# Mutating a nanobody against a PadR family regulator

The target was a bacterial DNA-binding transcriptional regulator of the PadR family.

Target sequence: MDGLGRFAEPSVLILTSLAGGPKHGYALIKDIEGLAGTVVGPGTLYAALSRLQKSRLIEALPEEERRRPYQITPTGVQALRTYLEQARQVSTVGLKRLTAFA

Starting nanobody: QWQLVESGGGLVQAGGSLRLSCTASGFTISGYLLGWYRQTAGNEREWVAFIDPEGKADYADSVKGRFTISRDNAKNTVYLQMNSLKPEDTAVYYCAAIYFSEDSEETYWGQGTPVTVSS

The predicted pose of the binder on its target:
């Protein structure tokens, strides 16, 4: 990582992954690595899952085969959409301004 | 047979401190994500803190800056140092050990230790 820190907050990456369907914790880690190229440790992931669940942006599903899947809620979808729309706007403006540099 | 046993709870005045301990037997904590949760009557368990096998900690917003989680793998024990306690911190505190792998995700719980913070 350069001096800008992590590409995106773990909560945003988790919601993005769950928008593609329910997943258990290990599947989330693998999907996030593919999406963002960022390695999220189990502790970081589980803390973020706990926060998202507290905020009702995700919910836990019944355990299956010794795994607990999570899914995004309608409130979580709305929160993610709002975030991504804002991020797209900032990215567009930023890249346009960078065209002044070589 | 494995167990998680909490200790260190009790009655304390607001502004005071307590240190909770949770000792595992029957298994080694070194590869586990360890955590503390708390529960008040009529409510779901609330996450308080996690510490991963590498020692990186994270906290719920309500306790950040006041509580510190740590682990001592040699003593097979996880700790929660609780400072600047408030009446809102009154709860039964539970230790958790989470095994997290490609094939399974299992949570083991302790029996809980009550903490009462009087105003």
């Amino acid at each position: 990582m350069d001096g800008l820190g992590r590409f995106a907050e773990p909560s945003v990456l988790i919601l993005t992954s769950l928008a593609g369907g329910p997943k258990h914790g290990y599947a989330l880690i693998k999907d996030i690595e593919g999406l963002a190229g960022t390695v999220v440790g189990p502790g970081t992931l589980y803390a973020a899952l706990s926060r998202l669940q507290k905020s009702r942006l995700i919910e836990a599903l019944p355990e299956e085969e010794r795994r607990r899947p999570y899914q995004i809620t309608p409130t979580g979808v709305q929160a993610l959409r709002t975030y991504l729309e804002q991020a797209r706007q900032v990215s567009t403006v930023g890249l346009k301004r960078l065209t002044a540099f070589a | 047979q494995w167990q998680l046993v909490e200790s260190g709870g009790g009655l304390v005045q607001a502004g005071g401190s307590l240190r909770l301990s949770c000792t595992a037997s029957g298994f080694t904590i070194s590869g586990y994500l360890l955590g503390w949760y708390r529960q008040t009557a009529g409510n779901e368990r609330e996450w308080v803190a996690f510490i991963d096998p590498e020692g990186k900690a994270d906290y719920a917003d309500s306790v950040k800056g006041r509580f510190t989680i740590s682990r001592d793998n040699a003593k097979n024990t996880v700790y929660l140092q609780m400072n600047s306690l408030k009446p809102e911190d009154t709860a039964v505190y539970y230790c958790a050990a989470i095994y997290f792998s490609e094939d399974s995700e299992e949570t083991y719980w302790g029996q809980g230790t009550p903490v009462t913070v009087s105003s």

The target's site comprised a helical surface around Tyr26, Tyr46 and Ala47, bordered by basic Arg51 and Lys54, and a loop carrying Arg66 and Arg67. The binder met it with its three complementarity-determining loops (CDRs) and part of its framework. Numbering runs sequentially along each chain, not by an antibody scheme.

All structures and binding outcomes here were computed, not measured. Each candidate carried binder mutations made on the baseline, the best design so far.

## Leucine in place of Ile98, tryptophan in place of Phe100, glutamine in place of Glu105

These mutations loosened the binder's predicted grip. Ile98 and Phe100 had rested against the target's Tyr46, while Glu105 hydrogen-bonded to it. The candidate could not be placed reliably, leaving the cause unresolved.

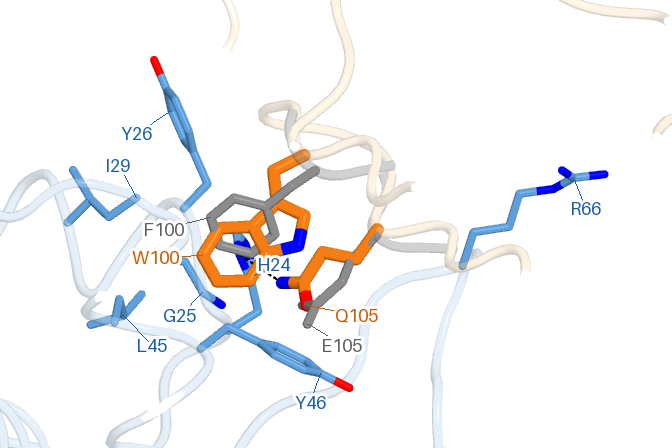
Tryptophan in place of Phe100 and glutamine in place of Glu105 (old gray, new orange), near target Tyr26 and Tyr46 (blue). These views use one predicted model apiece and draw its polar contacts as dashes; the text follows the consensus of the predictions, so the two can differ.

## Glutamate in place of Asp103

This mutation counted as neutral for predicted binding. Aspartate had grazed the target's Glu65 and Arg67; glutamate made a backbone hydrogen bond to Arg67, without evident benefit.

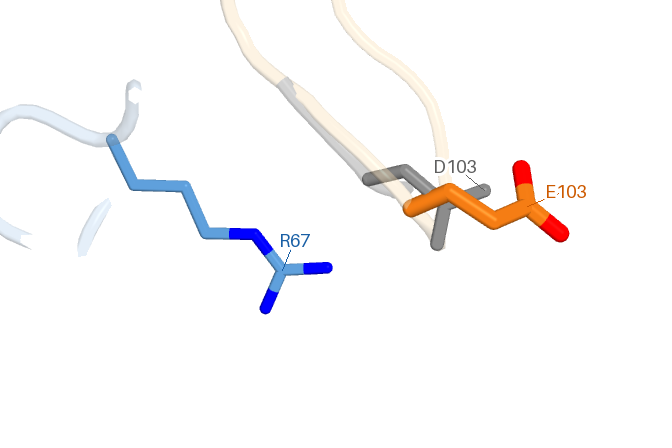
Glutamate in place of Asp103, beside target Arg67.

## Tyrosine in place of Asp52, methionine in place of Phe100, histidine in place of Glu105

Under these mutations, predicted affinity went down. Asp52 had only brushed the target's Gly43, whereas Phe100 and Glu105 were well engaged. No dependable pose emerged to show which change mattered.

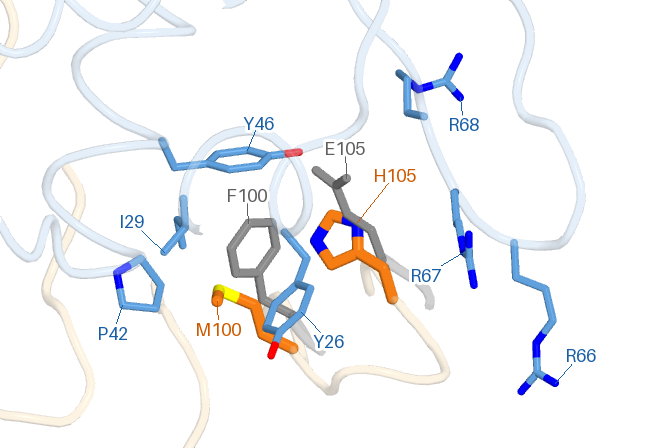
Histidine in place of Glu105 and methionine in place of Phe100, overlaid on the earlier pose near target Tyr46 and Arg66.

## Histidine in place of Asp52, valine in place of Ile98, isoleucine in place of Ser101

This candidate underperformed the baseline in predicted binding. Of the original residues, only Ile98 had made substantial contact, with the target's Tyr46. Shorter valine might have weakened that packing, but the new arrangement was uncertain.

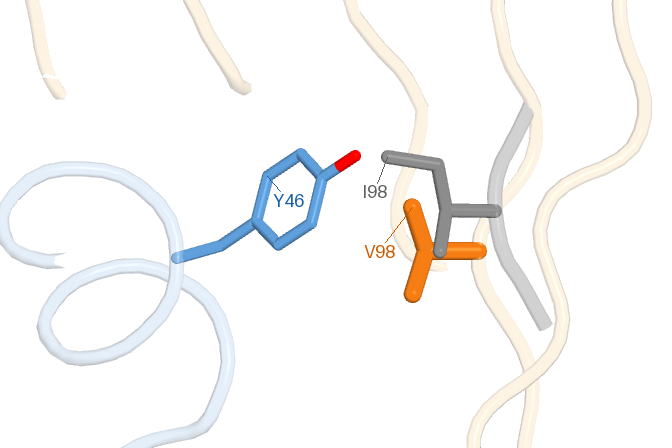
Valine in place of Ile98, beside target Tyr46.

## Tyrosine in place of Glu106

Once tyrosine was introduced, the binder was predicted to grip more tightly, and it became the baseline. Glutamate's salt bridge to the target's Arg66 disappeared and tyrosine found no consistent partner, so these contacts did not explain the gain.

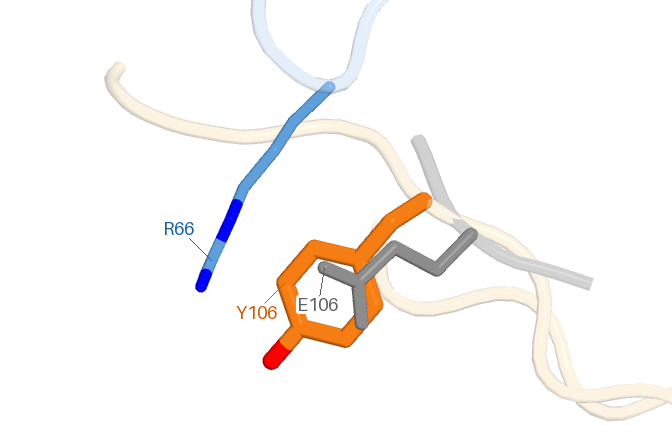
Tyrosine in place of Glu106, near target Arg66.

## Threonine in place of Glu105

With threonine present, modelled binding appeared greatly diminished. Glu105 had hydrogen-bonded to the target's Tyr46 and the backbone of its Gly25 and Tyr26. The candidate had no trustworthy pose; short, uncharged threonine probably could not replace the carboxylate as an anchor.

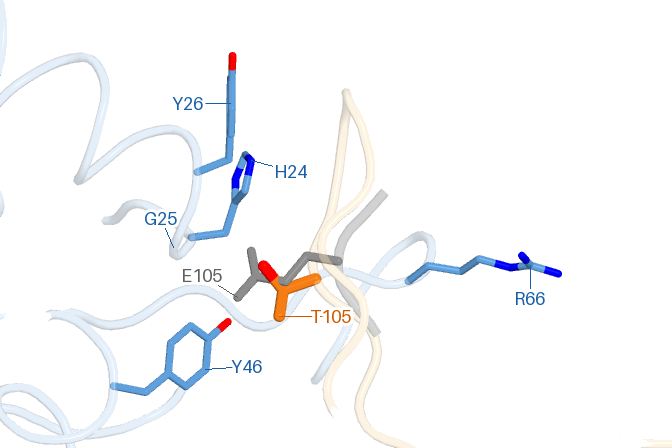
Threonine in place of Glu105, overlaid on the earlier pose near target Gly25, Tyr26 and Tyr46.

## Glutamate in place of Ile98, methionine in place of Ser101, phenylalanine in place of Glu105

These mutations sharply loosened the predicted grip, leaving no reliable pose. Phenylalanine could not reproduce Glu105's side-chain hydrogen bonds, and glutamate put charge where Ile98 had met the target's Tyr46. Either could have hurt.

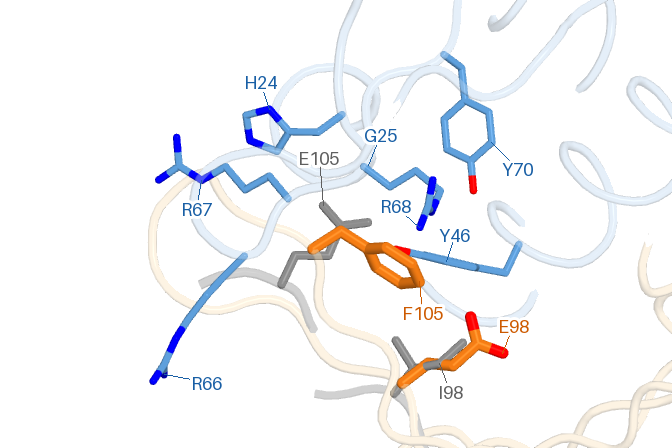
Phenylalanine in place of Glu105 and glutamate in place of Ile98, overlaid on the earlier pose near target His24 and Tyr46.

## Glutamate in place of Asp58

This mutation was an upgrade to predicted binding and was carried forward. Both acids touched the target's Ala47 and formed a salt bridge with its Arg51, but the longer one perhaps reached more comfortably. Binder Glu105 also gained packing against target His24 and Gly25.

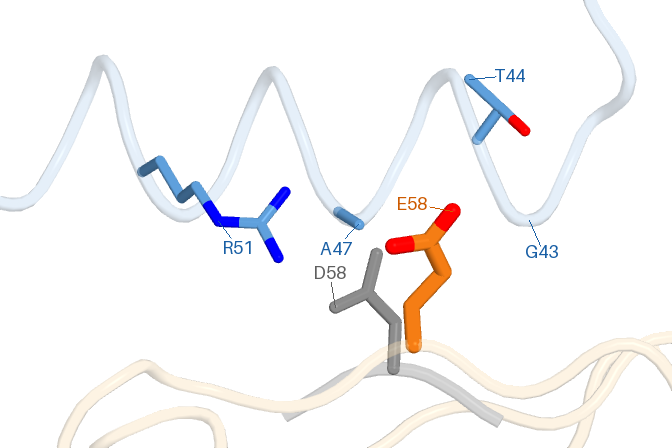
Glutamate in place of Asp58, near target Ala47 and Arg51.

## Tryptophan in place of Phe100, glutamine in place of Glu102, aspartate in place of Tyr106

Under these mutations, predicted affinity fell steeply. Phe100 had occupied the target's hydrophobic patch around Ile29 and Leu45, Glu102 had touched its Tyr26, and Tyr106 by then lay against its Arg66. Tryptophan may have been too bulky, but no credible pose supported that guess.

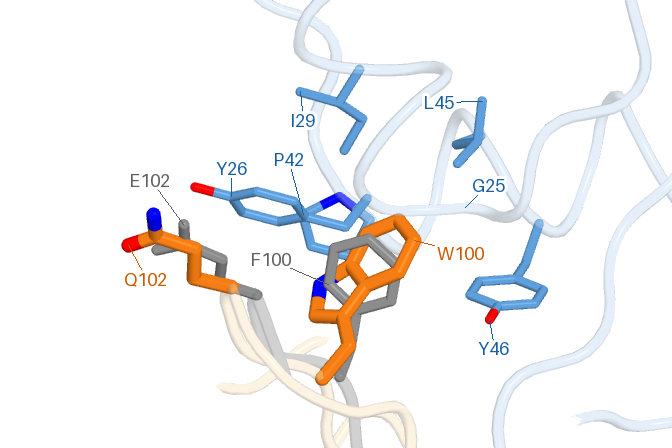
Tryptophan in place of Phe100 and glutamine in place of Glu102, near target Tyr26, Ile29 and Leu45.

## Leucine in place of Phe50, leucine in place of Ile98, aspartate in place of Ser104

This candidate performed like the baseline in predicted binding. Both leucines preserved packing against the target's Tyr46, and aspartate turned a glancing contact with its Arg66 into a salt bridge. Gains and losses may have cancelled.

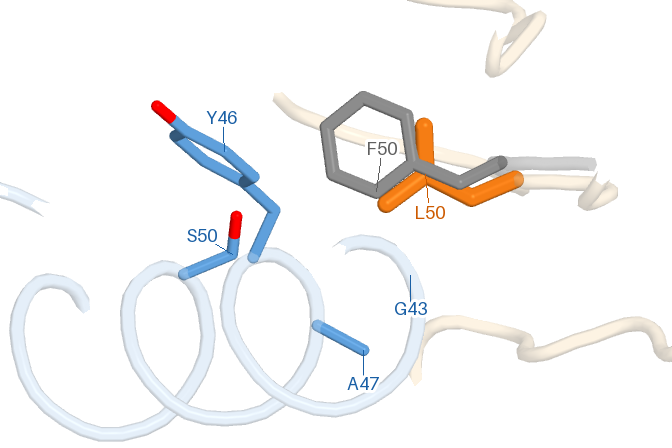
Leucine in place of Phe50, near target Tyr46 and Ala47.

## Serine in place of Thr28, tyrosine in place of Glu58, methionine in place of Phe100

Once these mutations were made, the predicted grip tightened, and all three were kept. Tyr58 traded the salt bridge with target Arg51 for broader packing across the target's Gly43, Thr44 and Ala47, plus a hydrogen bond to Thr44. Met100 retained phenylalanine's partners, position 28 stayed unengaged, and Glu105 gained contact with target Arg67. No mutation could be credited alone.

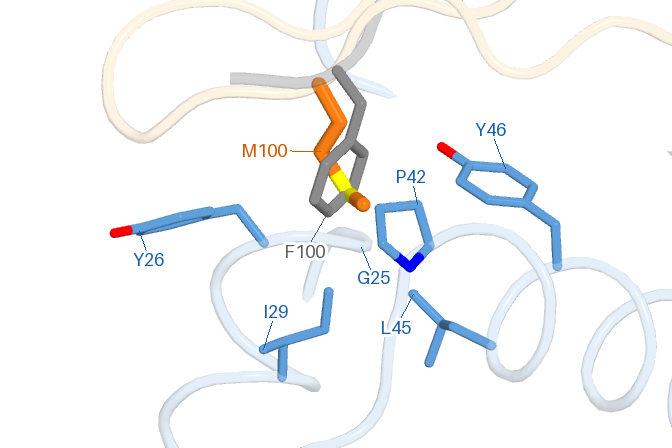
Methionine in place of Phe100, near target Ile29, Pro42 and Leu45.

## Tyrosine in place of Phe50

With tyrosine present, modelled binding appeared unaffected. The ring still lay against the target's Tyr46 and Ala47. Its new hydrogen bond to target Ser50 perhaps only repaid the cost of stripping water from the hydroxyl.

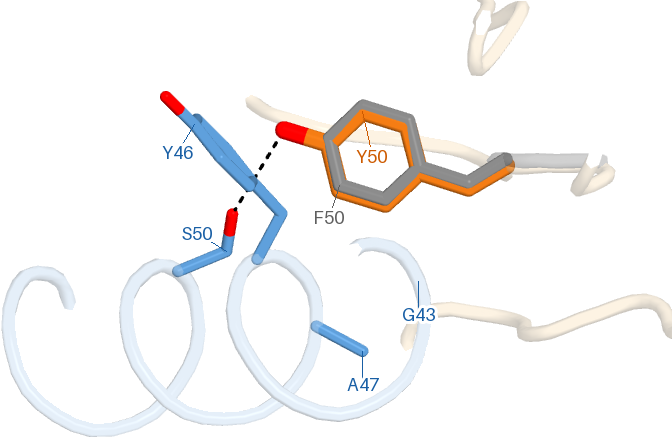
Tyrosine in place of Phe50, near target Tyr46 and Ser50.

## Asparagine in place of Phe50

Asparagine greatly loosened the predicted grip. It scarcely reached the target's Tyr46 and Ala47, and binder Glu105 lost contact with target Arg67. Given the tolerance of leucine and tyrosine, this position seemed to need nonpolar bulk.

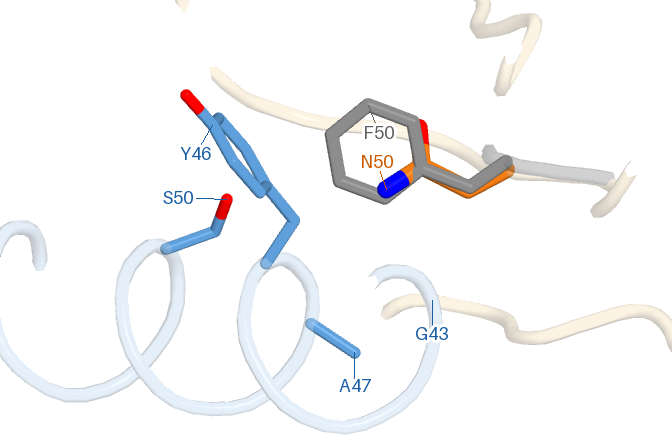
Asparagine in place of Phe50, near target Tyr46 and Ala47.

## Valine in place of Met100

Valine amounted to a neutral change in predicted binding. It kept contact with the target's Tyr26 and Tyr46 but lost its Gly25, Ile29, Pro42 and Leu45, suggesting that filling this patch was unnecessary. Methionine stayed.

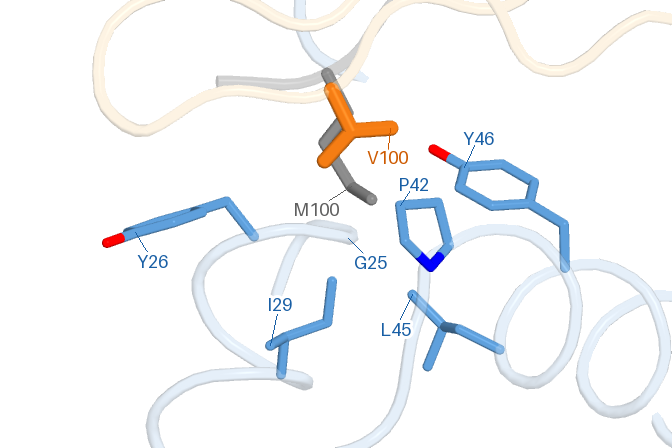
Valine in place of Met100, near target Tyr26, Ile29 and Tyr46.

## Threonine in place of Tyr58

With this mutation, predicted affinity dropped sharply. Threonine, probably too short, only skimmed the target's Gly43, Thr44 and Ala47 and lost the hydrogen bond. Binder Glu105 also stopped packing against target Arg67.

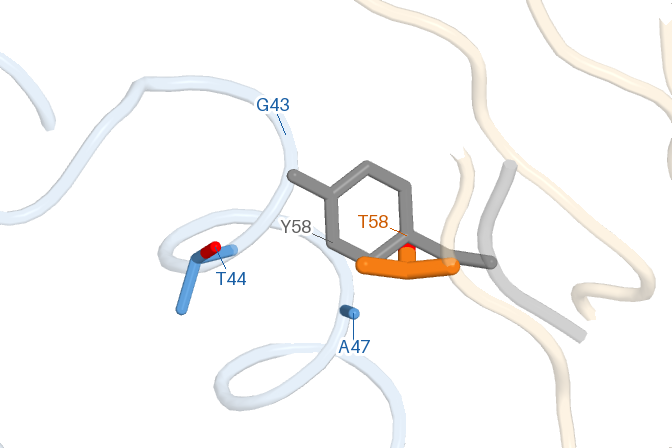
Threonine in place of Tyr58, near target Gly43, Thr44 and Ala47.

## Serine in place of Pro53, glutamate in place of Asp103, glutamate in place of Ser104

This candidate outperformed the baseline in predicted binding and replaced it. Glu104 formed a salt bridge with the target's Arg66, which serine had only brushed. Position 103 kept its backbone hydrogen bond to target Arg67, and position 53 remained unengaged. Charge pairing plausibly helped, although the earlier combination containing Asp104 had formed that bridge without gain.

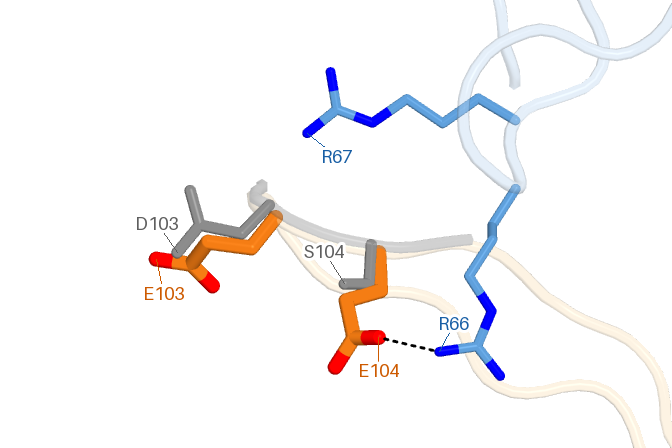
Glutamates in place of Asp103 and Ser104, near target Arg66 and Arg67.

## Phenylalanine in place of Tyr58, phenylalanine in place of Ile98, tyrosine in place of Glu102

Once altered this way, the binder was expected to grip more loosely. Phe58 kept its packing but lacked the hydroxyl to bond with target Thr44; Phe98 and Tyr102 preserved the earlier contacts. Elsewhere, binder Met100 lost target Leu45, Tyr106 lost target Arg66, and Leu33 gained target Pro42, so the hydroxyl was only one suspect.

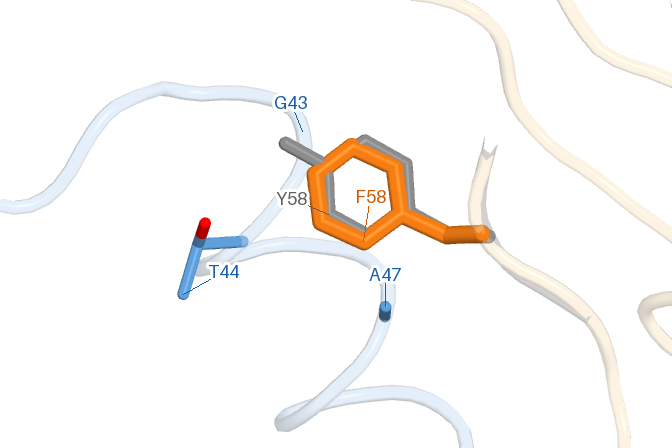
Phenylalanine in place of Tyr58, near target Gly43, Thr44 and Ala47.

## Leucine in place of Tyr58

In leucine's presence, modelled binding appeared much diminished. It touched the target's Gly43 and Thr44 but lost its Ala47 and the hydrogen bond. Binder Trp47 and Tyr59 also released target Arg51 while Leu33 gained target Pro42, suggesting a shifted interface.

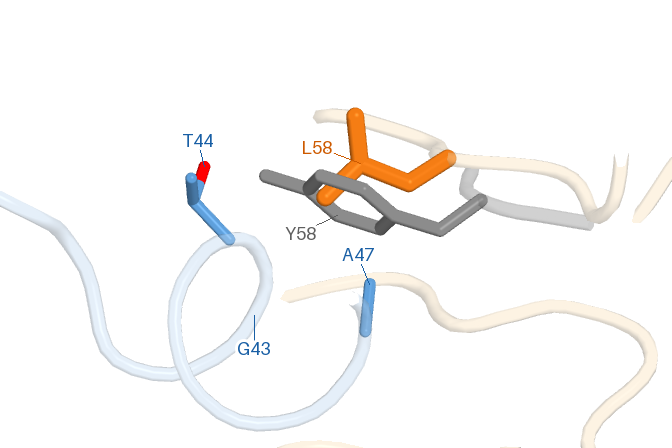
Leucine in place of Tyr58, near target Gly43, Thr44 and Ala47.

## The final design and what the target favored

The best design carried Ser28, Ser53, Tyr58, Met100, Glu103, Glu104 and Tyr106. Its predicted binding far surpassed the starting nanobody's, with moderate confidence in the modelled interface.

Final sequence: QWQLVESGGGLVQAGGSLRLSCTASGFSISGYLLGWYRQTAGNEREWVAFIDSEGKAYYADSVKGRFTISRDNAKNTVYLQMNSLKPEDTAVYYCAAIYMSEEEEYTYWGQGTPVTVSS

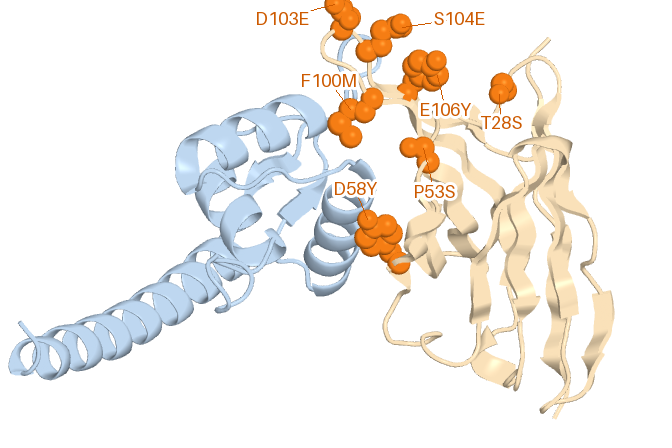
The final complex, with the target pale blue, the binder pale orange and side chains differing from the start as orange spheres.

The predictions favored nonpolar packing around the target's Tyr46 and Ala47, supplied by binder Leu33, Trp47, Phe50, Ile98 and Met100. Binder position 50 suited a sizeable hydrophobic or aromatic side chain, while position 100 accepted phenylalanine, methionine or valine. At position 58, they favored tyrosine, combining broad packing with a hydrogen bond to target Thr44.

They also favored keeping binder Glu105 as a hydrogen-bonding anchor, with Tyr106 beside it. Acids at binder positions 103 and 104 suited the target's arginine-rich loop, though their benefit appeared only in combination.

The clearest binder choices to avoid were asparagine at 50, threonine or leucine at 58, and threonine at 105. Tryptophan at 100 was suspect but never tested alone.